# Side-chain replacements in a minibinder against a Dps-family protein

The target was a DNA-binding ferritin-like protein of the Dps family from Actinomycetes, and the sequence used may cover only one domain. Its largely helical site mixed aliphatic, aromatic and methionine side chains with acidic and basic ones. The chemical problem for a 78-residue helical minibinder was to displace water from this mixed surface and gain enough in return.

All structures and effects described here came from a structure prediction model, and real binding may differ.

Target sequence: MAISISDITTKLIGDKKRWRAYKARTASLPTSHRTAVDGIERYLMYTGPSDGDQLMRMLNDLADLFEQSAADATSVRTIVGDDPIAFAEDFKANYGLGSWLSKEQQRLVDAIDEADREQGN

Starting binder sequence: SINAAEFIAKQPKEKRKPAKSLIKSLEKAKAGIKRKGAKKEDIQDNLELALMYLAQIDKKPTGEAYEIEREIKELKAQ

A model of the two together, with the target as the first chain:
């Protein structure tokens, strides 16, 4: 099975390097924090942006948060709260449109903003 | 028994890049499994990337995508 080499191989090498760097950060967390990050990471991978650059930026920001939490001895529950799904949805809302769903959501927001402007607002 | 070229061609245009990346990362993982001296960490990295690319294509895989997901998970379990 043959796939075009140049662009895809370069992308894969870069993606693998970024992924390794991120996993090294999460692997250094205390066990409780690493378990939480692994769960949130999986959720974000399957529900979040389709764009790989946005995904890696979001995951590194997740690692930033949990590294700081571990350094401060803040518990996982304090960071995440009682509703981990709400936490993850709020977290990923800060990242840009990379999926069909995100594009359709933005189209809806834009349409309502335009309608509002047409009414003089 | 999935034909990679046909799988990629079936994807919507915006998903063809992640489909190519999926196939390439899976091929690299399989080659690593067969190659003497390959590091298990590199094989696992390629399999995890394959899952990330698959999620960009299909969040609830069916048909060929489901077979790809199953294969990746089986390889990761080794």
């Amino acid at each position: 099975m043959a796939i075009s080499i140049s662009d895809i191989t370069t992308k894969l090498i870069g993606d693998k390097k970024r992924w390794r760097a991120y996993k090294a950060r999460t692997a250094s967390l205390p066990t409780s924090h690493r378990t939480a990050v692994d769960g949130i990471e999986r959720y974000l991978m399957y529900t979040g942006p389709s764009d790989g650059d946005q995904l890696m930026r979001m995951l590194n920001d997740l690692a930033d948060l949990f590294e700081q939490s571990a350094a401060d001895a803040t518990s996982v529950r304090t960071i995440v709260g009682d509703d981990p799904i709400a936490f993850a949805e709020d977290f990923k809302a800060n990242y840009g449109l990379g999926s069909w769903l995100s594009k359709e959501q933005q189209r809806l927001v834009d349409a309502i903003d335009e309608a509002d402007r047409e009414q003089g607002n | 028994s999935i034909n990679a070229a046909e799988f990629i061609a079936k994807q919507p245009k915006e998903k063809r890049k992640p489909a190519k990346s999926l196939i390439k990362s899976l091929e690299k993982a399989k080659a690593g499994i067969k190659r003497k001296g390959a590091k298990k960490e590199d094989i696992q990295d390629n399999l995890e990337l394959a899952l990330m690319y698959l999620a960009q294509i299909d969040k609830k895989p069916t048909g060929e995508a489901y077979e790809i997901e199953r294969e990746i998970k089986e390889l990761k379990a080794q």

## 1. I23->V

Binder I23, in helix 2, was shortened to valine. Its original contacts were unknown, because the starting design could not be placed reliably on the target. The replacement was predicted to leave binding about the same and was not kept. V23 had no consistent partner on the target, which may be why the lost carbon mattered little.

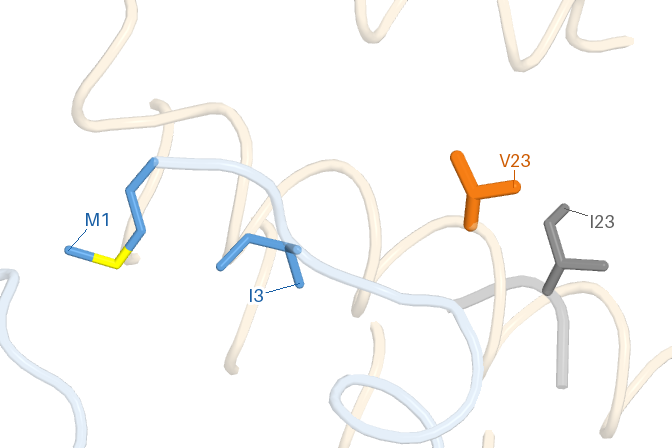
I23->V with target M1 and I3, showing the old side chain in gray, the new one in orange and target residues in blue. Here and below, any dashes link polar atoms that lie close in one sampled model; the discussion ignores those that don't recur across predictions.

## 2. K15->M

Binder K15, also in helix 2 and without assignable contacts, became an uncharged methionine. This was expected to neither help nor hurt, and the starting sequence remained the best design so far. The binder's placement was still uncertain, leaving no contacts to interpret.

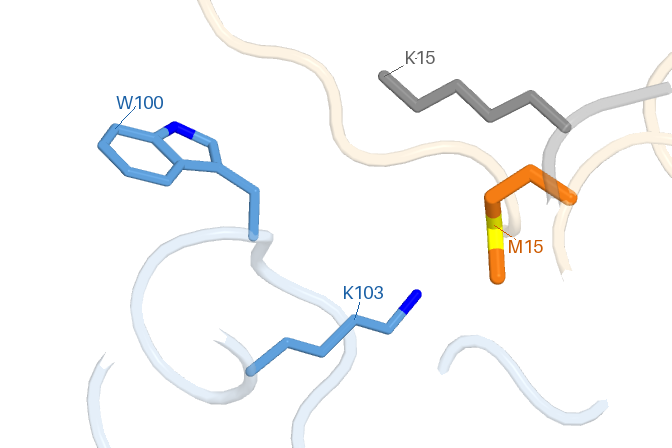
K15->M with target W100 and K103.

## 3. A55->L

In binder helix 3, leucine replaced A55, whose partners were likewise undefined. The replacement was predicted to boost binding greatly and was carried forward. The binder now had a defined position, with L55 against target M45 and Y46. Leucine probably reached a hydrophobic patch that alanine's methyl group was too short to cover.

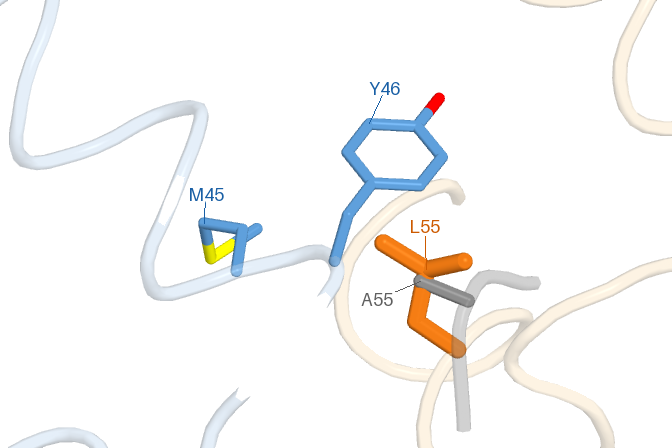
A55->L with target M45 and Y46.

## 4. L55->V

Binder L55, resting on target M45 and Y46, was next changed to valine. This was predicted to weaken binding, so leucine stayed. V55 met the same target residues, and binder Q56 gained contact with target G52. Valine is shorter and less comfortable in a helix, so it may have covered the same patch less snugly.

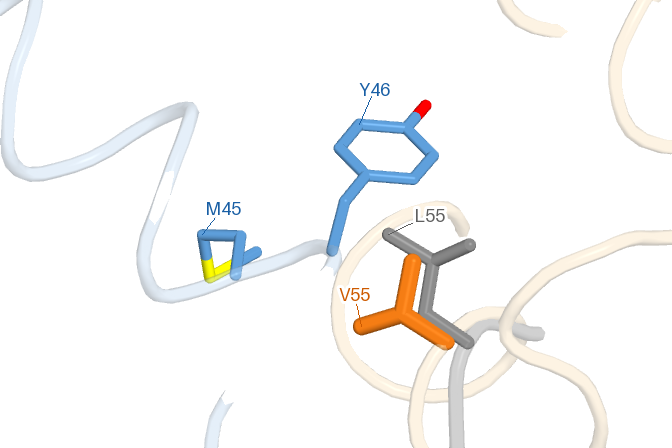
L55->V with target M45 and Y46.

## 5. M52->Y

Binder M52, in helix 3, lay against target M45 and L55. Replacing it with tyrosine was predicted to diminish binding sharply, and methionine was retained.

Y52 contacted target G52, L55 and M56 and hydrogen-bonded to the G52 backbone. Elsewhere, binder E69 gained a salt bridge with target R42 and contact with Y46, while binder K73 lost its hydrogen bond to Y46 and its proximity to R42. These contacts did not explain the loss, although the rigid ring may have shifted the binder into a poorer fit.

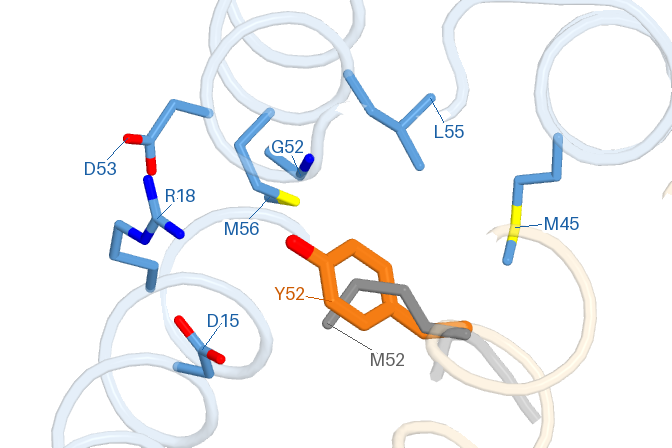
M52->Y with target residues including M45, G52, L55 and M56.

## 6. M52->I

The same binder methionine, touching target M45 and L55, became isoleucine. Predicted binding was essentially unchanged, and the replacement was not adopted. I52 sat against target W19 and L55, while binder L51 picked up target M45. The position seemed to accept an aliphatic side chain of similar volume more readily than a large aromatic one.

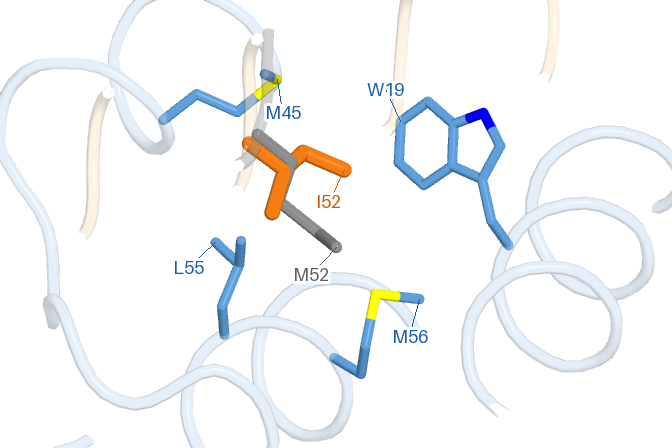
M52->I with target W19, M45, L55 and M56.

## 7. Y53->S

Binder Y53, in helix 3, lay across target L12 and D15 and hydrogen-bonded to D15. Serine in its place was expected to hurt badly and was not kept. The binder no longer had a reliable position. Serine also carries a hydroxyl, but probably could neither reach the aspartate nor replace the ring's packing surface.

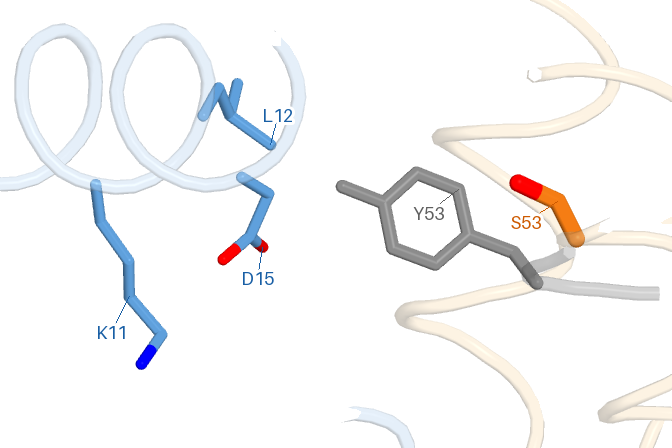
Y53->S with target K11, L12 and D15.

## 8. L55->E

Glutamate replaced binder L55, which covered target M45 and Y46. The design was predicted to weaken binding severely, so leucine again remained. The arrangement of the complex became uncertain. Pressing a carboxylate onto this patch would likely strip away its water without providing a countercharge.

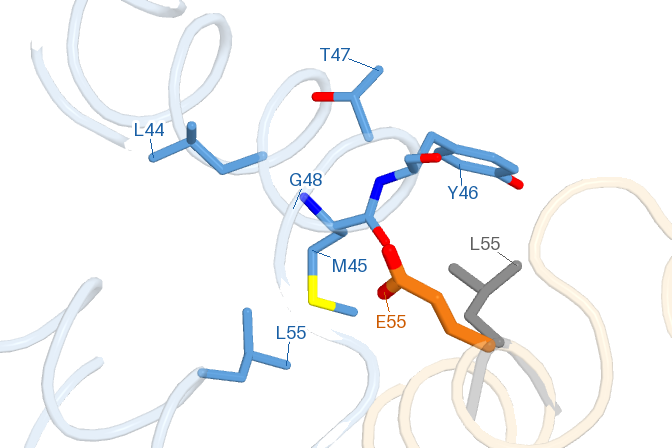
L55->E laid onto the earlier design's pose, with target residues including L44, M45 and Y46.

## 9. L49->A

Binder L49, in helix 3, nestled against target D15, K16 and W19. Trimming it to alanine was predicted to diminish binding greatly, and the design was set aside. No dependable placement remained. Leucine had probably filled the space between the tryptophan ring and the carbon portions of the charged residues, which also offer nonpolar surface.

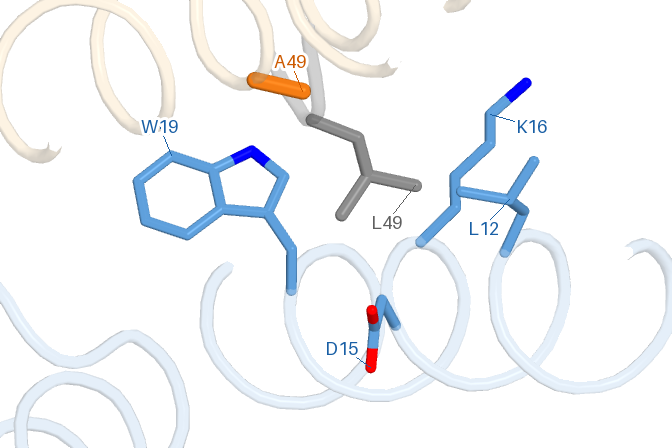
L49->A with target L12, D15, K16 and W19.

## 10. K17->M

Binder K17, in helix 2, touched target I3 before its replacement by methionine. This was expected to hurt a great deal, and lysine stayed. The variant could not be positioned with confidence. The original contact offered no explanation, since methionine should also suit an isoleucine neighbor.

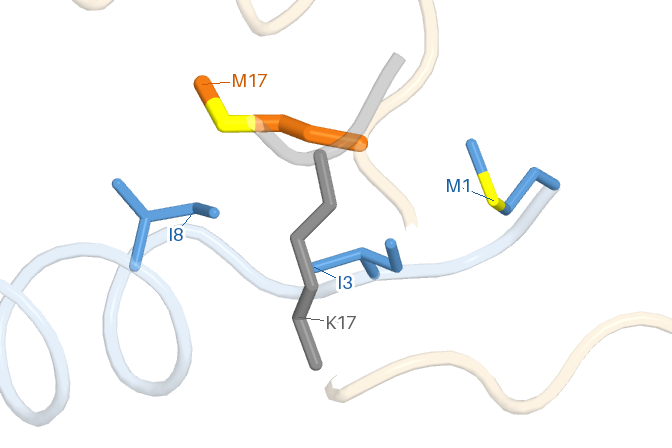
K17->M laid onto the earlier design's pose, with target M1, I3 and I8.

## 11. K73->E

Binder K73, in helix 4, hydrogen-bonded to target Y46 and sat near the positively charged target R42. Its replacement by glutamate was predicted to strengthen binding, and joined A55->L in the best design so far.

E73 gave up the hydrogen bond and formed a salt bridge with R42. Turning repulsion into attraction was the likely benefit. Binder L51 also gained contact with target M45, and binder M52 with target W19, although binder K76 now brought another positive charge near R42.

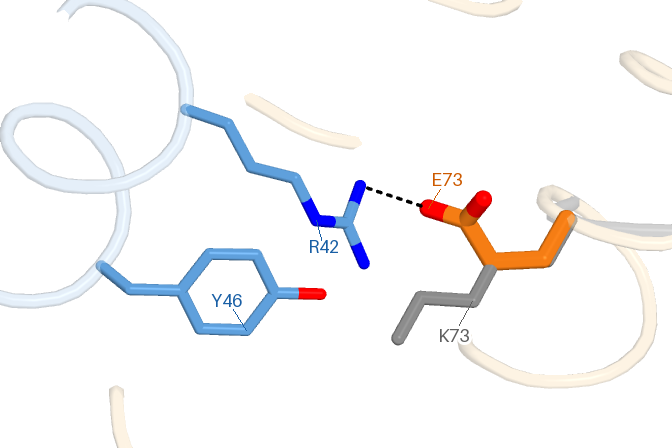
K73->E with target R42 and Y46, the old binder laid onto the new pose.

## 12. Q56->W

Binder Q56, in helix 3, only grazed target S50 and G52. Tryptophan here was predicted to weaken binding drastically and was not carried forward. The binder lost its well-defined position, perhaps because the bulky indole could not fit so close to the target backbone.

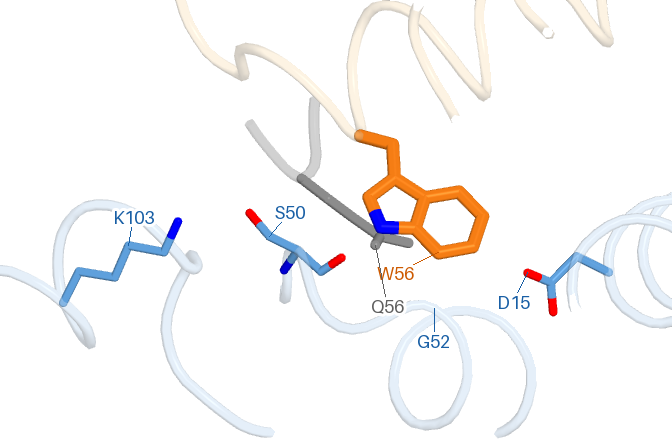
Q56->W with target D15, S50, G52 and K103.

## 13. S21->L

Binder S21, in helix 2, made only glancing contact with target I8 and K11. Leucine here was predicted to boost binding and was kept alongside A55->L/K73->E. L21 lay against target I8, K11 and L12. The larger nonpolar side chain probably closed a gap over the aliphatic residues and the hydrocarbon stem of the lysine.

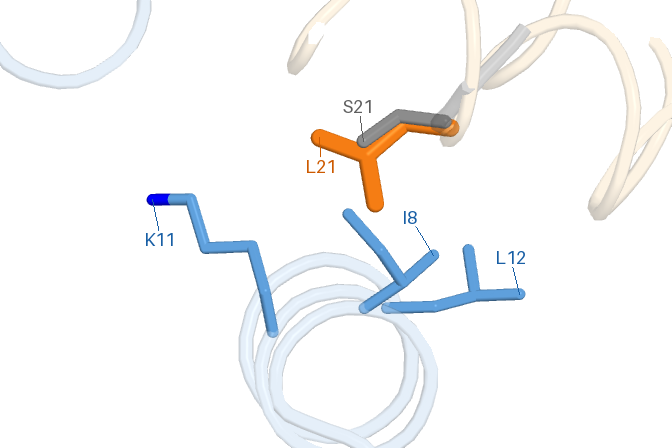
S21->L with target I8, K11 and L12.

## 14. Q56->L

Binder Q56, still just brushing target S50 and G52, became leucine. This was expected to make little difference to binding, so glutamine remained.

L56 settled against target S50, D51 and G52. Binder E48 moved away from the like charge of target E41 and hydrogen-bonded to target W19, and binder M52 contacted target M45. These additions brought no clear benefit, possibly because the surface under L56 had little hydrophobic area to bury.

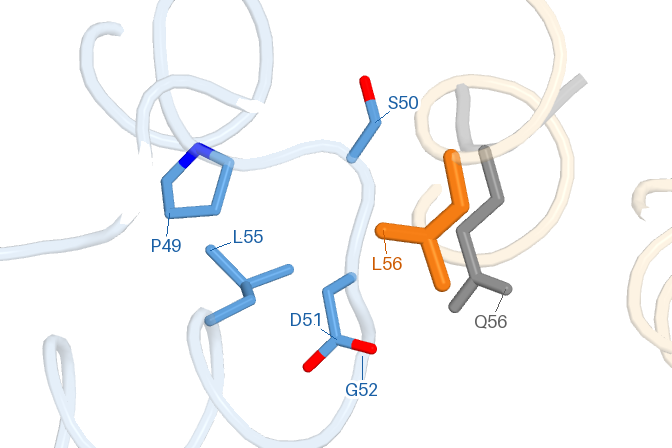
Q56->L with target residues including S50, D51 and G52.

## 15. K59->L

From a binder loop, K59 hydrogen-bonded to the backbone of target M45, G48 and P49 and leaned on Y46 and S50. Replacing it with leucine was predicted to diminish binding, and lysine was retained. L59 contacted target W100 instead. Its side chain could not donate hydrogen bonds to backbone carbonyls, and the new hydrophobic contact apparently did not compensate.

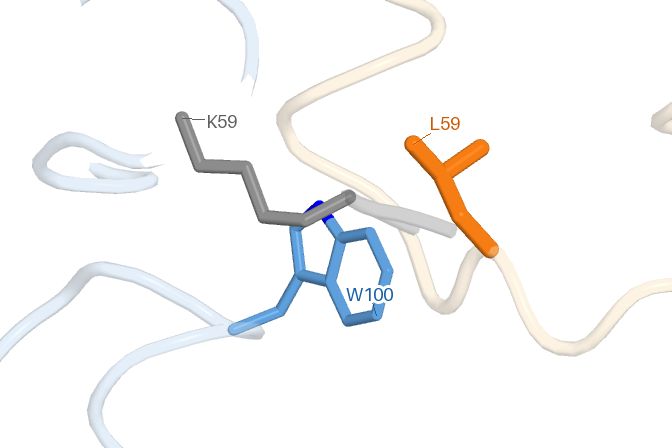
K59->L with target W100, the old binder laid onto the new pose.

## 16. Y53->R

Arginine replaced binder Y53, which covered target L12 and hydrogen-bonded to D15. The replacement was expected to hurt severely, so tyrosine stayed.

R53 formed a salt bridge with D15 but also approached the positive charge of target K11. Binder S25 and K28 lost contact with target L12, and binder E69 no longer packed against target Y46. Together with the serine design, this suggested that a polar partner for D15 was insufficient without the ring over L12.

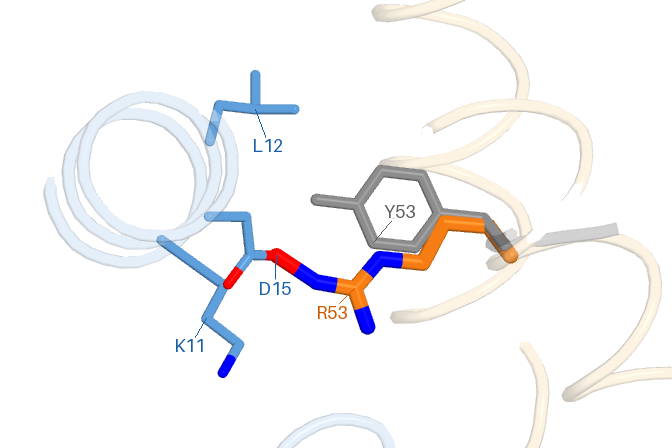
Y53->R with target K11, L12 and D15.

## 17. S25->A

Binder S25, in helix 2, rested against target L12. With alanine there, predicted binding held about level, and the best design so far was unchanged. A25 only skimmed L12, while binder D45 gained contact with target K16. The serine hydroxyl appeared to contribute little.

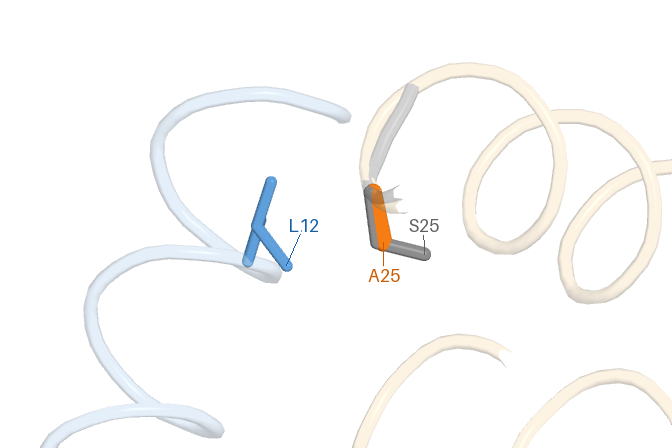
S25->A with target L12.

## 18. L49->F

Phenylalanine replaced binder L49, which sat among target D15, K16 and W19. This was predicted to weaken binding greatly and was not kept. F49 retained those neighbors and added target L12, but the salt bridge from binder D42 to target K16 disappeared. The ring may have crowded K16. Given the alanine result, the space seemed closely matched to leucine.

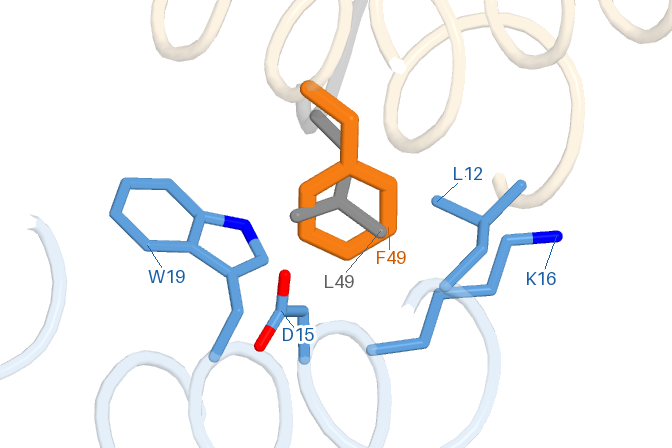
L49->F with target L12, D15, K16 and W19.

## What the predictions favored

The best design overall carried S21->L/A55->L/K73->E. It had a confidently modelled interface and was predicted to bind far better than the start.

Final binder sequence: SINAAEFIAKQPKEKRKPAKLLIKSLEKAKAGIKRKGAKKEDIQDNLELALMYLLQIDKKPTGEAYEIEREIEELKAQ

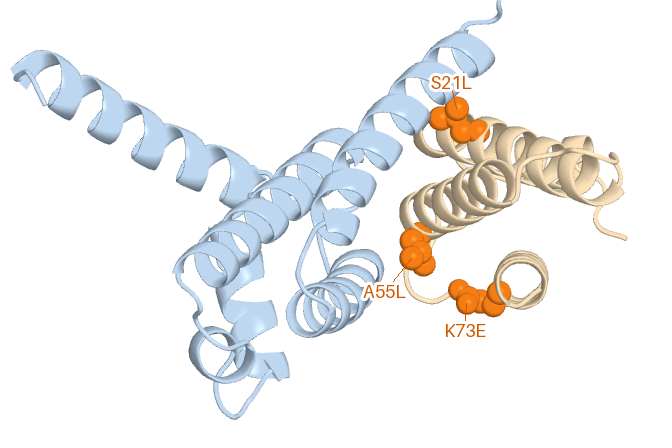
The final complex, with the target in pale blue, the binder in pale orange and side chains that differ from the start as orange spheres.

The predictions favored a closely fitted nonpolar face on binder helix 3: leucine at 49 against target W19, tyrosine at 53 across target L12 and D15, and leucine at 55 on target M45 and Y46. Methionine or isoleucine served at binder position 52. On helix 2, leucine at 21 extended this face over target I8 and L12. Lysine was preferred to methionine at 17, where it finally lay against target I8 and K11, though the reason remained unclear.

Around that core, the predictions favored complementary polar groups, with binder K59 donating hydrogen bonds to the target backbone and binder E73 facing target R42. Binder D42 also paired with target K16 and R20, and binder D45 with R20, although neither aspartate was varied.

The replacements to avoid, by these predictions, were large aromatics at binder positions 49, 52 and 56, smaller side chains at 49, 53 and 55, and charged ones such as arginine at 53 or glutamate at 55. Added contacts alone were a poor guide, and the favored side chains matched both the available space and the local chemistry.